# Fitting a minibinder to a Clostridium thioredoxin

The target is a Clostridium protein annotated as a thiol-disulfide isomerase and thioredoxin, possibly just one domain of it. The site we examine is its C-terminal helix and a neighboring strand and loop.

Target: MVKLNSLQEIEEYIKSNDISFLYFGNETCGVCTALLPKIIEILKRYPNIKMAYIEIDDVKLAMERYSIFTIPVILLYVEGKETIREARFISVNDVEEKLKRISTIYK

Starting binder, a helical chain of 74 residues: SKEENKKLEEEFQKILKDALKEYRKSGPSESLKIVARQYRRAQKLLPKVKDPEMAKEMRLTVELLQQIILLRSQ

Predicted structure:
């Protein structure tokens, strides 16, 4: 799992990968730390989706740039375009079904 | 009926694929109209899905199309 530490790194990651899965969280956020291992396990099944983690307190400018108002937030970028945005009460099963649909199309 | 479900699933997959292809284009208002048309097609197909598990999956496809429209209109 890759950790991104600046806006430039986030933008380069999105640009250099066909499908980028960005997880925005905080290590002191209980929901974020509980959800993250479940997301990592899901993404093992989708090797064409490149996951990255952002510690939001280390990249506070990302809040404005990516409209992050709560955590955790999941953003999926497909060929540089935001395609999925999940926040608040994130359903792991719904996230995986959406990833499956996207992954099938871009194989 | 299994043949009907397979055809419906293939149609949903084609709708999503065509919408994502249009969404990737840089063109502004015409691309949005085409994606919105695909969204309306998917909404019309959704009531035809009788299998509850397939209906849940296809509802998530409709959610993806709606999200793409919202993102494009920004």
């Amino acid at each position: 799992m890759v950790k991104l530490n600046s806006l430039q790194e986030i933008e380069e990651y999105i640009k250099s990968n066909d499908i980028s899965f960005l997880y925005f969280g905080n290590e002191t956020c209980g929901v974020c730390t509980a959800l993250l291992p479940k997301i990592i396990e899901i993404l093992k099944r989708y090797p064409n989706i490149k996951m990255a983690y952002i510690e939001i307190d280390d990249v506070k400018l990302a809040m404005e740039r990516y409209s992050i108002f709560t955590i955790p937030v999941i953003l999926l970028y497909v060929e540089g375009k935001e395609t999925i945005r999940e926040a608040r009460f994130i359903s792991v099963n719904d996230v995986e079904e959406k990833l499956k649909r996207i992954s099938t199309i871009y194989k | 009926s299994k043949e009907e479900n397979k055809k419906l699933e293939e149609e949903f997959q084609k709708i999503l694929k065509d919408a994502l292809k249009e969404y990737r284009k840089s063109g502004p208002s015409e691309s949005l109209k085409i994606v919105a048309r695909q969204y309306r097609r998917a909404q019309k197909l959704l009531p035809k899905v009788k299998d509850p598990e397939m209906a849940k999956e296809m509802r998530l496809t409709v959610e993806l199309l709606q999200q793409i429209i919202l993102l494009r209109s920004q």

Every structure and outcome here is computed, not measured. A script picks the replacements, and each round is compared with the baseline, the best design so far. Replacements always belong to the binder.

## The middle of the binder's third helix

Problem 1. The starting binder has no reliable placement on the target. Does K56S+E57Q+L71E make it stick better in the model?

Solution. No, predicted binding stays roughly where it was. The placement remains uncertain, and the baseline stands.

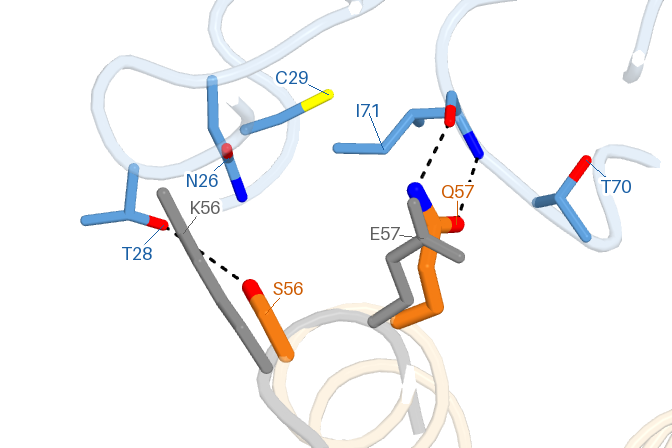
E57Q and K56S near target T28, C29 and T70, binders superimposed, with old side chains gray, new ones orange and target residues blue. Throughout, dashed lines are the polar contacts of just the one model drawn; some don't hold up in repeat predictions, and the text doesn't count them.

Problem 2. L64 has no dependable contacts to read. How is L64K predicted to bind compared with the baseline?

Solution. More weakly. There is still no trustworthy pose, so contacts cannot tell us why.

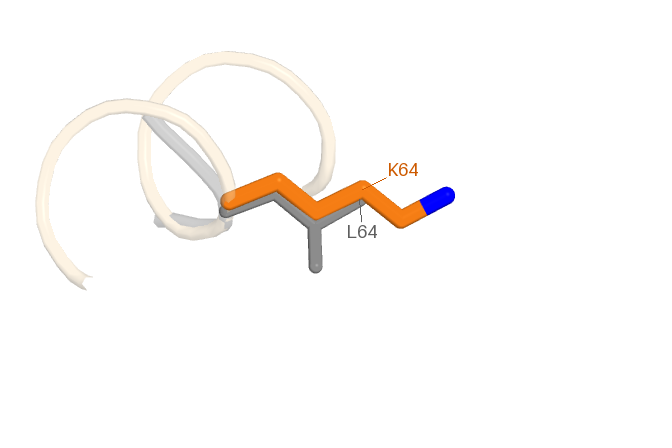
L64K, with no target residue close enough to draw.

Problem 3. Take the same leucine and try L64M. Is predicted binding stronger or weaker?

Solution. Stronger, and this becomes the baseline. A pose emerges with M64 against target I84, K98 and I102. Flexible, uncharged methionine probably fits among these isoleucines and the lysine's carbon chain better than branched leucine or charged lysine.

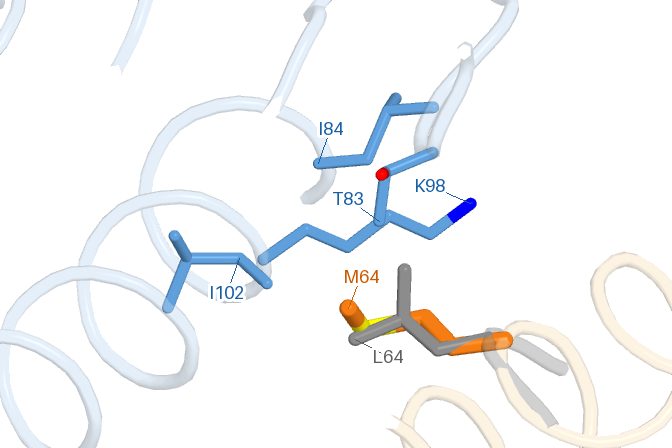
L64M with target T83, I84, K98 and I102.

## Around the target's helix and loop

Problem 4. Binder L20 grazes target T83, I102, I105 and Y106. Binder R24 forms a salt bridge with E79, and packs against and hydrogen-bonds to Y106. M64 sits as just described. Does L20Y+R24I+M64E improve predicted binding?

Solution. No, it makes it far worse, and the pose becomes unreliable. Losing the salt bridge, crowding position 20 or putting charge against I102 could each contribute.

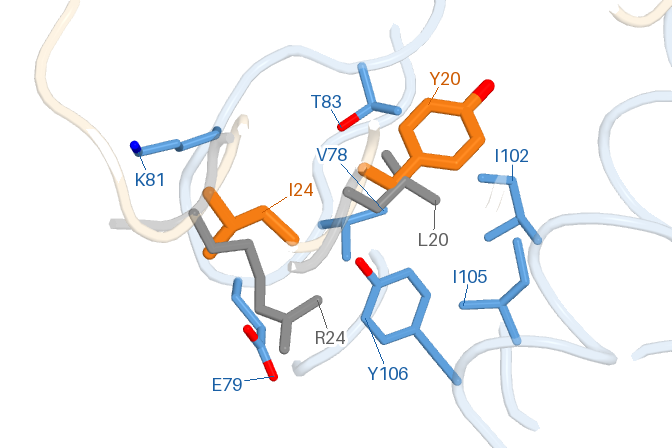
R24I and L20Y with target E79, I102, I105 and Y106.

Problem 5. Binder L32 and V35, in the second helix, and Q66, in the third, make no lasting target contact. How does L32E+V35A+Q66V compare?

Solution. It is predicted to bind more tightly, and all three carry forward. None touches the target steadily, but the pose shifts: binder L60 and M64 now meet R101, and T61 meets I105. The binder gives up E9's salt bridge to R101, K17's packing on I105 and Y23's on K81. The effect seems indirect, and no single replacement can be credited.

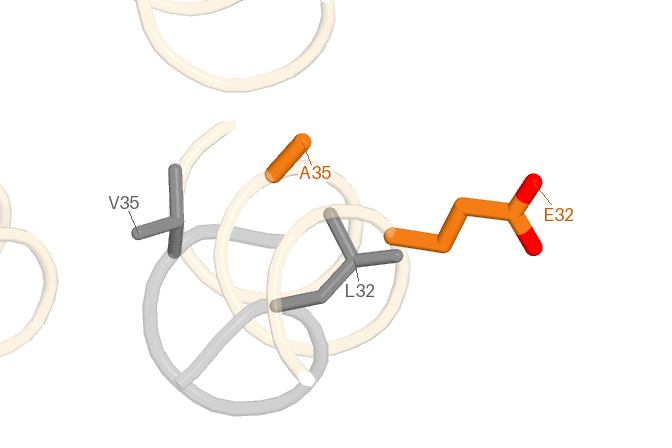
L32E and V35A, with no target residue close enough to draw.

Problem 6. Binder Y23 hydrogen-bonds to target E79, R24 pairs with E79 and leans on Y106, and E57 lies against R101 in a salt bridge. Is Y23F+R24Y+E57V predicted to be stronger or weaker?

Solution. Much weaker, with no dependable pose. Removing both charge pairs together is a plausible cause.

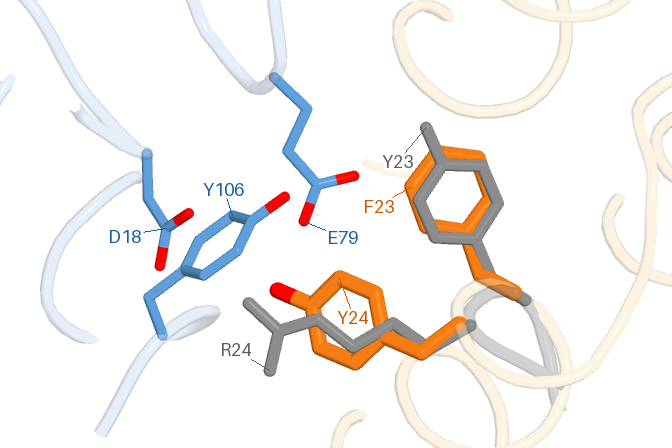
R24Y and Y23F with target D18, E79 and Y106.

Problem 7. Binder R72, near the end of the third helix, only brushes target K81. Does R72L help the binder stick in the model?

Solution. Yes, predicted binding improves, and L72 is kept. It packs against E79 and K81, probably using their carbon chains without bringing a positive charge near the lysine. Binder L20 settles on I105, and Q13 hydrogen-bonds to the T104 backbone. Meanwhile R24 leaves Y106, I68 leaves V78, and Q67 loses its bond to the T83 backbone.

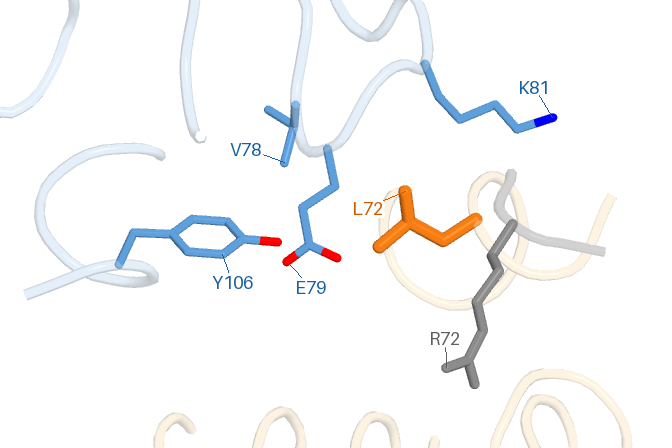
R72L with target V78, E79, K81 and Y106.

Problem 8. Binder Y23 now has no steady target contact, nor does P47 in the second helix. How does Y23F+P47A compare?

Solution. It is predicted to bind more tightly and becomes the baseline. Neither new residue engages the target, so contacts do not explain the gain. Alanine may steady the helix better than proline, but neither replacement is tested alone.

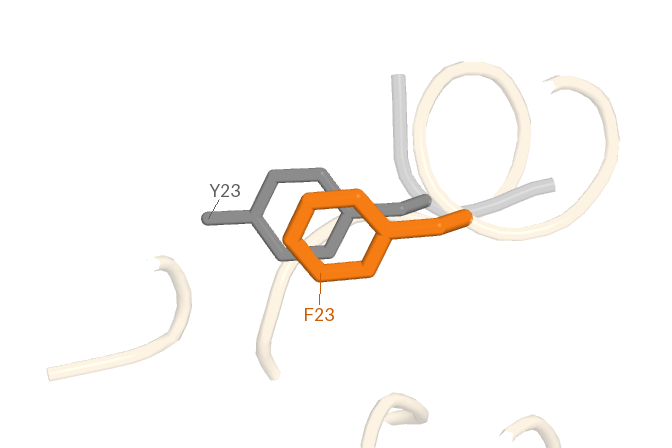
Y23F, with no target residue close enough to draw.

## The target's strand and the binder's flanks

Problem 9. Binder T61 rests on target I105, Q67 skims T83, and L71 rests on K81. Is T61Q+Q67S+L71I predicted to be stronger or weaker?

Solution. Much weaker. Q61 lies on R101 instead of I105, S67 loses touch, and I71 contacts K81 and T83. Binder I68 gains I102, but L16 leaves T104 and E57 stops packing on R101. Disturbed packing along the target helix may outweigh the additions.

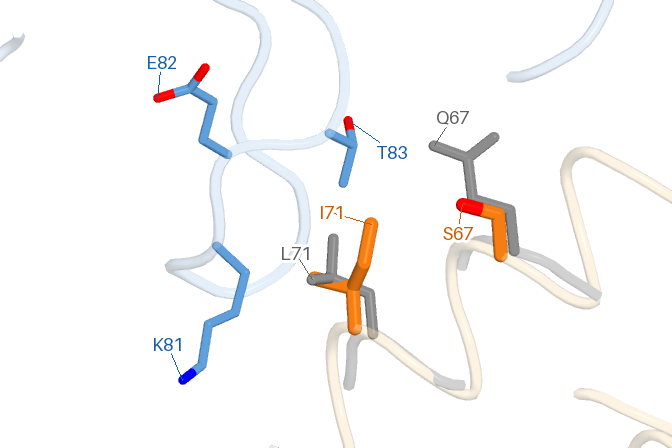
L71I and Q67S with target K81, E82 and T83.

Problem 10. Q67 still just skims target T83. Does Q67Y improve predicted binding?

Solution. No, it stays roughly where it was, so Q67 remains. The ring does pack on T83, but an extra contact here apparently adds little.

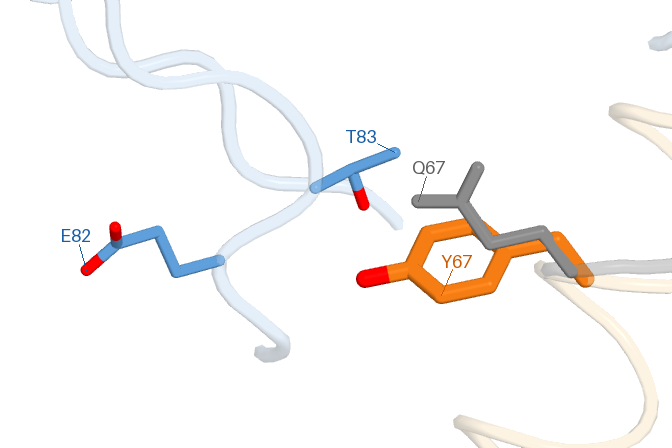
Q67Y with target E82 and T83.

Problem 11. Binder L16 covers target T104 and I105, while L72 lies against E79 and K81. How does L16E+L72N compare?

Solution. It is predicted to bind far more weakly, with no reliable pose. Both leucines turn polar, probably sacrificing nonpolar packing in two places; their shares cannot be separated.

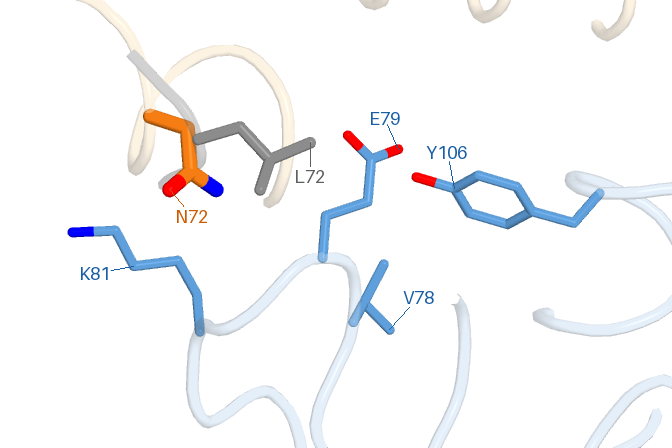
L72N with target V78, E79, K81 and Y106.

Problem 12. Binder Q38, in the second helix, has no regular target partner. Is Q38Y predicted to be stronger or weaker?

Solution. Neither; about equal. The tyrosine finds no partner either, and the baseline stands.

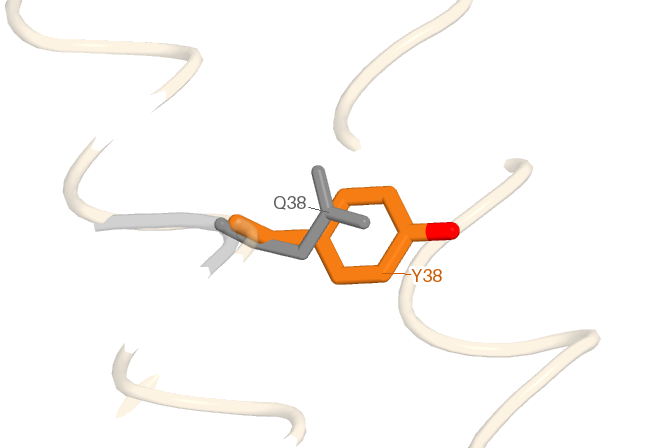
Q38Y, with no target residue close enough to draw.

## Facing the target's C-terminal helix

Problem 13. Binder Q13 grazes target T104 and K107, L20 packs on I105 and Y106, and M64 nestles among K98, R101, I102 and I105. Does Q13L+L20M+M64K improve predicted binding?

Solution. No, it makes it far worse, and the pose becomes uncertain. Lysine would put positive charge beside K98 and R101 and against the isoleucines. That fits round 2, though the other replacements may contribute.

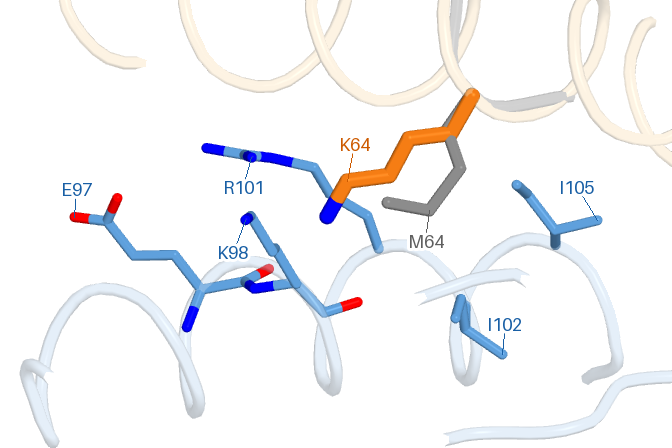
M64K with target K98, R101, I102 and I105.

Problem 14. Return to binder T61, resting on target I105. How does T61Q alone compare?

Solution. It is predicted to bind far more weakly, without a trustworthy pose. Long, polar glutamine probably fits poorly where compact threonine sits. This replacement could by itself account for round 9.

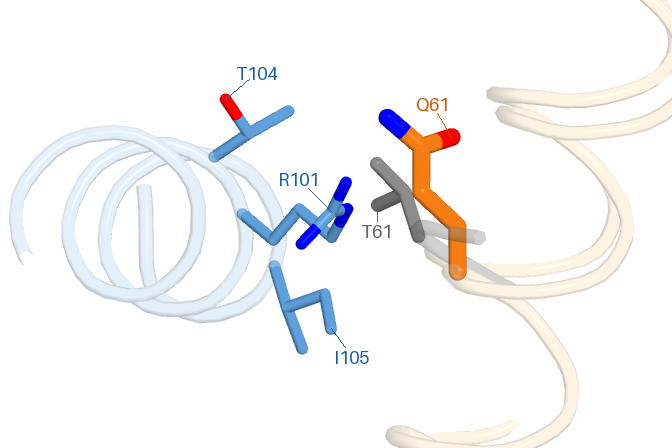
T61Q with target R101, T104 and I105.

## The edges of the interface

Problem 15. Binder E53, early in the third helix, makes no lasting target contact. Is E53A predicted to be stronger or weaker?

Solution. Neither; about equal. Alanine also stays clear of the target, suggesting this charge matters little. E53 stays.

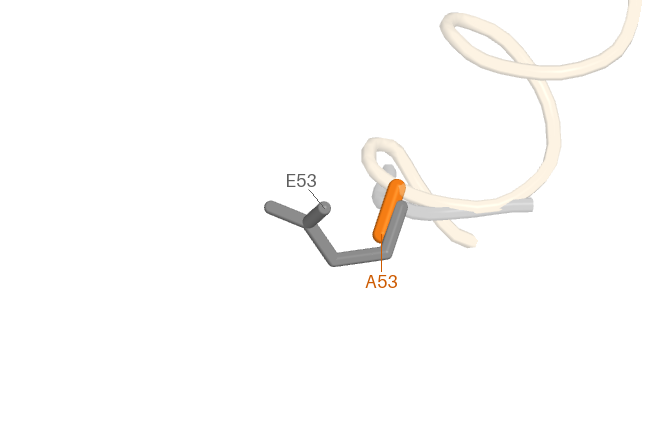
E53A, with no target residue close enough to draw.

Problem 16. Binder L65 packs on target I105, and L72 on E79 and K81. Does L65A+L72M improve predicted binding?

Solution. No, it makes it far worse. A65 still reaches I105 and binder I68 gains Y106, but M72 keeps only E79. Either the smaller side chain at 65 or the lost K81 contact could be responsible.

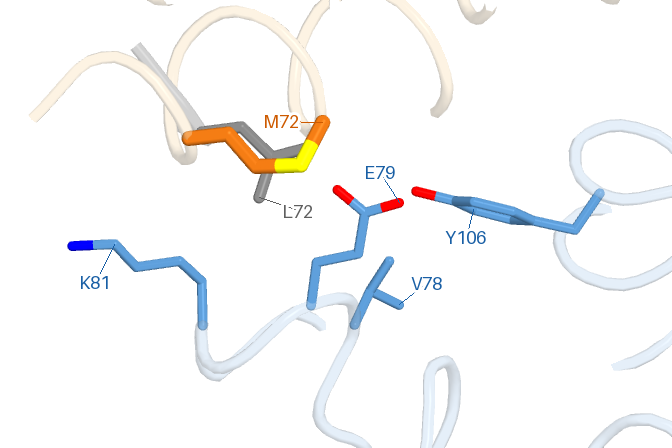
L72M with target V78, E79, K81 and Y106.

Problem 17. Binder K17, in the first helix, lightly touches target K107. How does K17H compare?

Solution. It is predicted to bind much as the baseline does, and is not kept. Histidine loses that glancing contact, apparently at little cost.

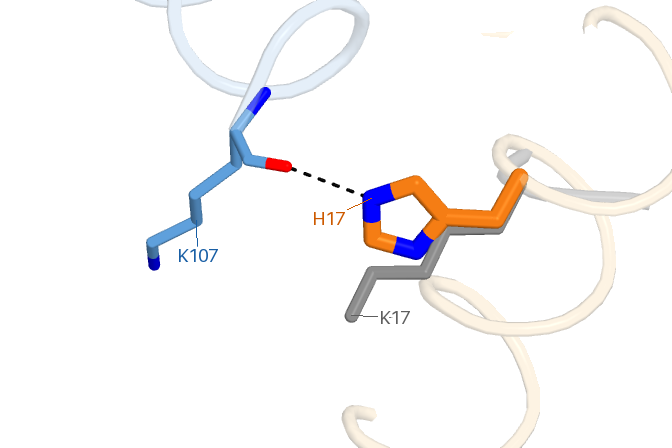
K17H with target K107.

Problem 18. Binder L72 again lies against target E79 and K81. Is L72Y predicted to be stronger or weaker?

Solution. Much weaker. Tyrosine holds no steady contact. Binder R24 gains a salt bridge to target D18 and packing on Y106, and Q67 bonds to the T83 backbone, but these do not compensate. The ring probably fits poorly in leucine's place.

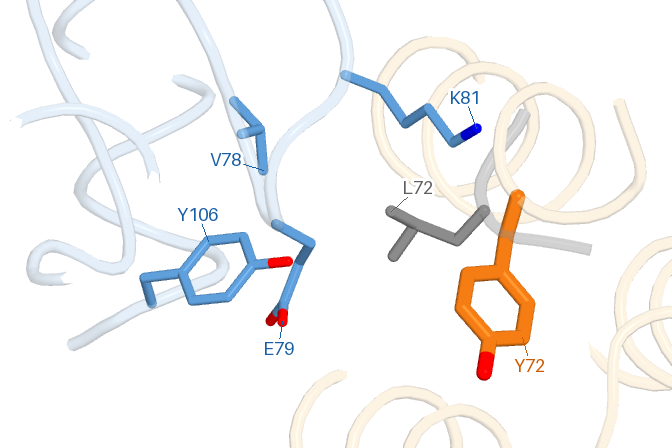
L72Y with target V78, E79, K81 and Y106.

Problem 19. Binder M54, in the third helix, has no steady target contact. Does M54L improve predicted binding?

Solution. No, it stays roughly where it was. Leucine likewise stays off the target, and M54 remains.

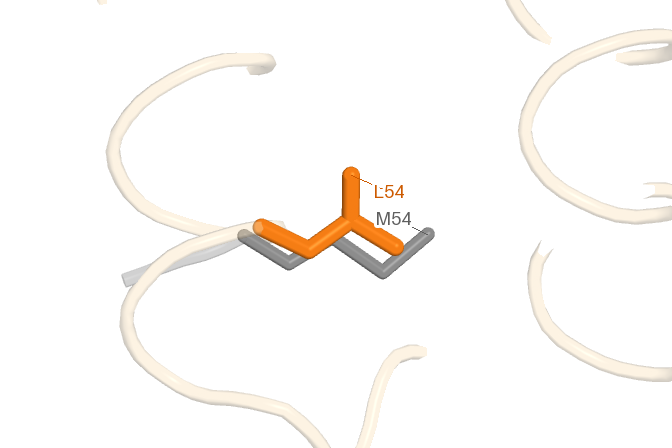
M54L, with no target residue close enough to draw.

## The whole interface

The best design comes from round 8 and carries Y23F+L32E+V35A+P47A+L64M+Q66V+R72L. It is predicted to bind far better than the start, with a confidently modelled interface.

Final binder: SKEENKKLEEEFQKILKDALKEFRKSGPSESEKIAARQYRRAQKLLAKVKDPEMAKEMRLTVEMLVQIILLLSQ

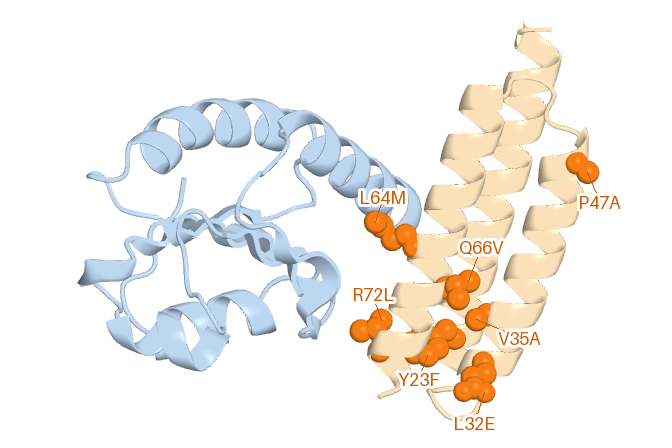
The final complex, target pale blue and binder pale orange, with side chains that differ from the start as orange spheres.

What does this target want? The predictions favor largely nonpolar packing along its C-terminal helix. Binder M64 lies among K98, R101, I102 and I105, while L16, L20, T61 and L65 gather around I105 and L60 covers R101. Methionine is favored at 64 and compact threonine at 61. Along the strand and loop, binder I68 meets T83, L71 meets K81, and L72 spans E79 and K81, with leucine the best residue tried at 72. Salt bridges from binder R24 to E79 and E57 to R101 flank this packing, though neither is tested alone.

The predictions argue against charge at 64, glutamine at 61, and arginine or tyrosine at 72. Less certainly, since these changes come in combinations, they discourage shrinking L65, making L16 or L72 polar, and removing the salt bridges.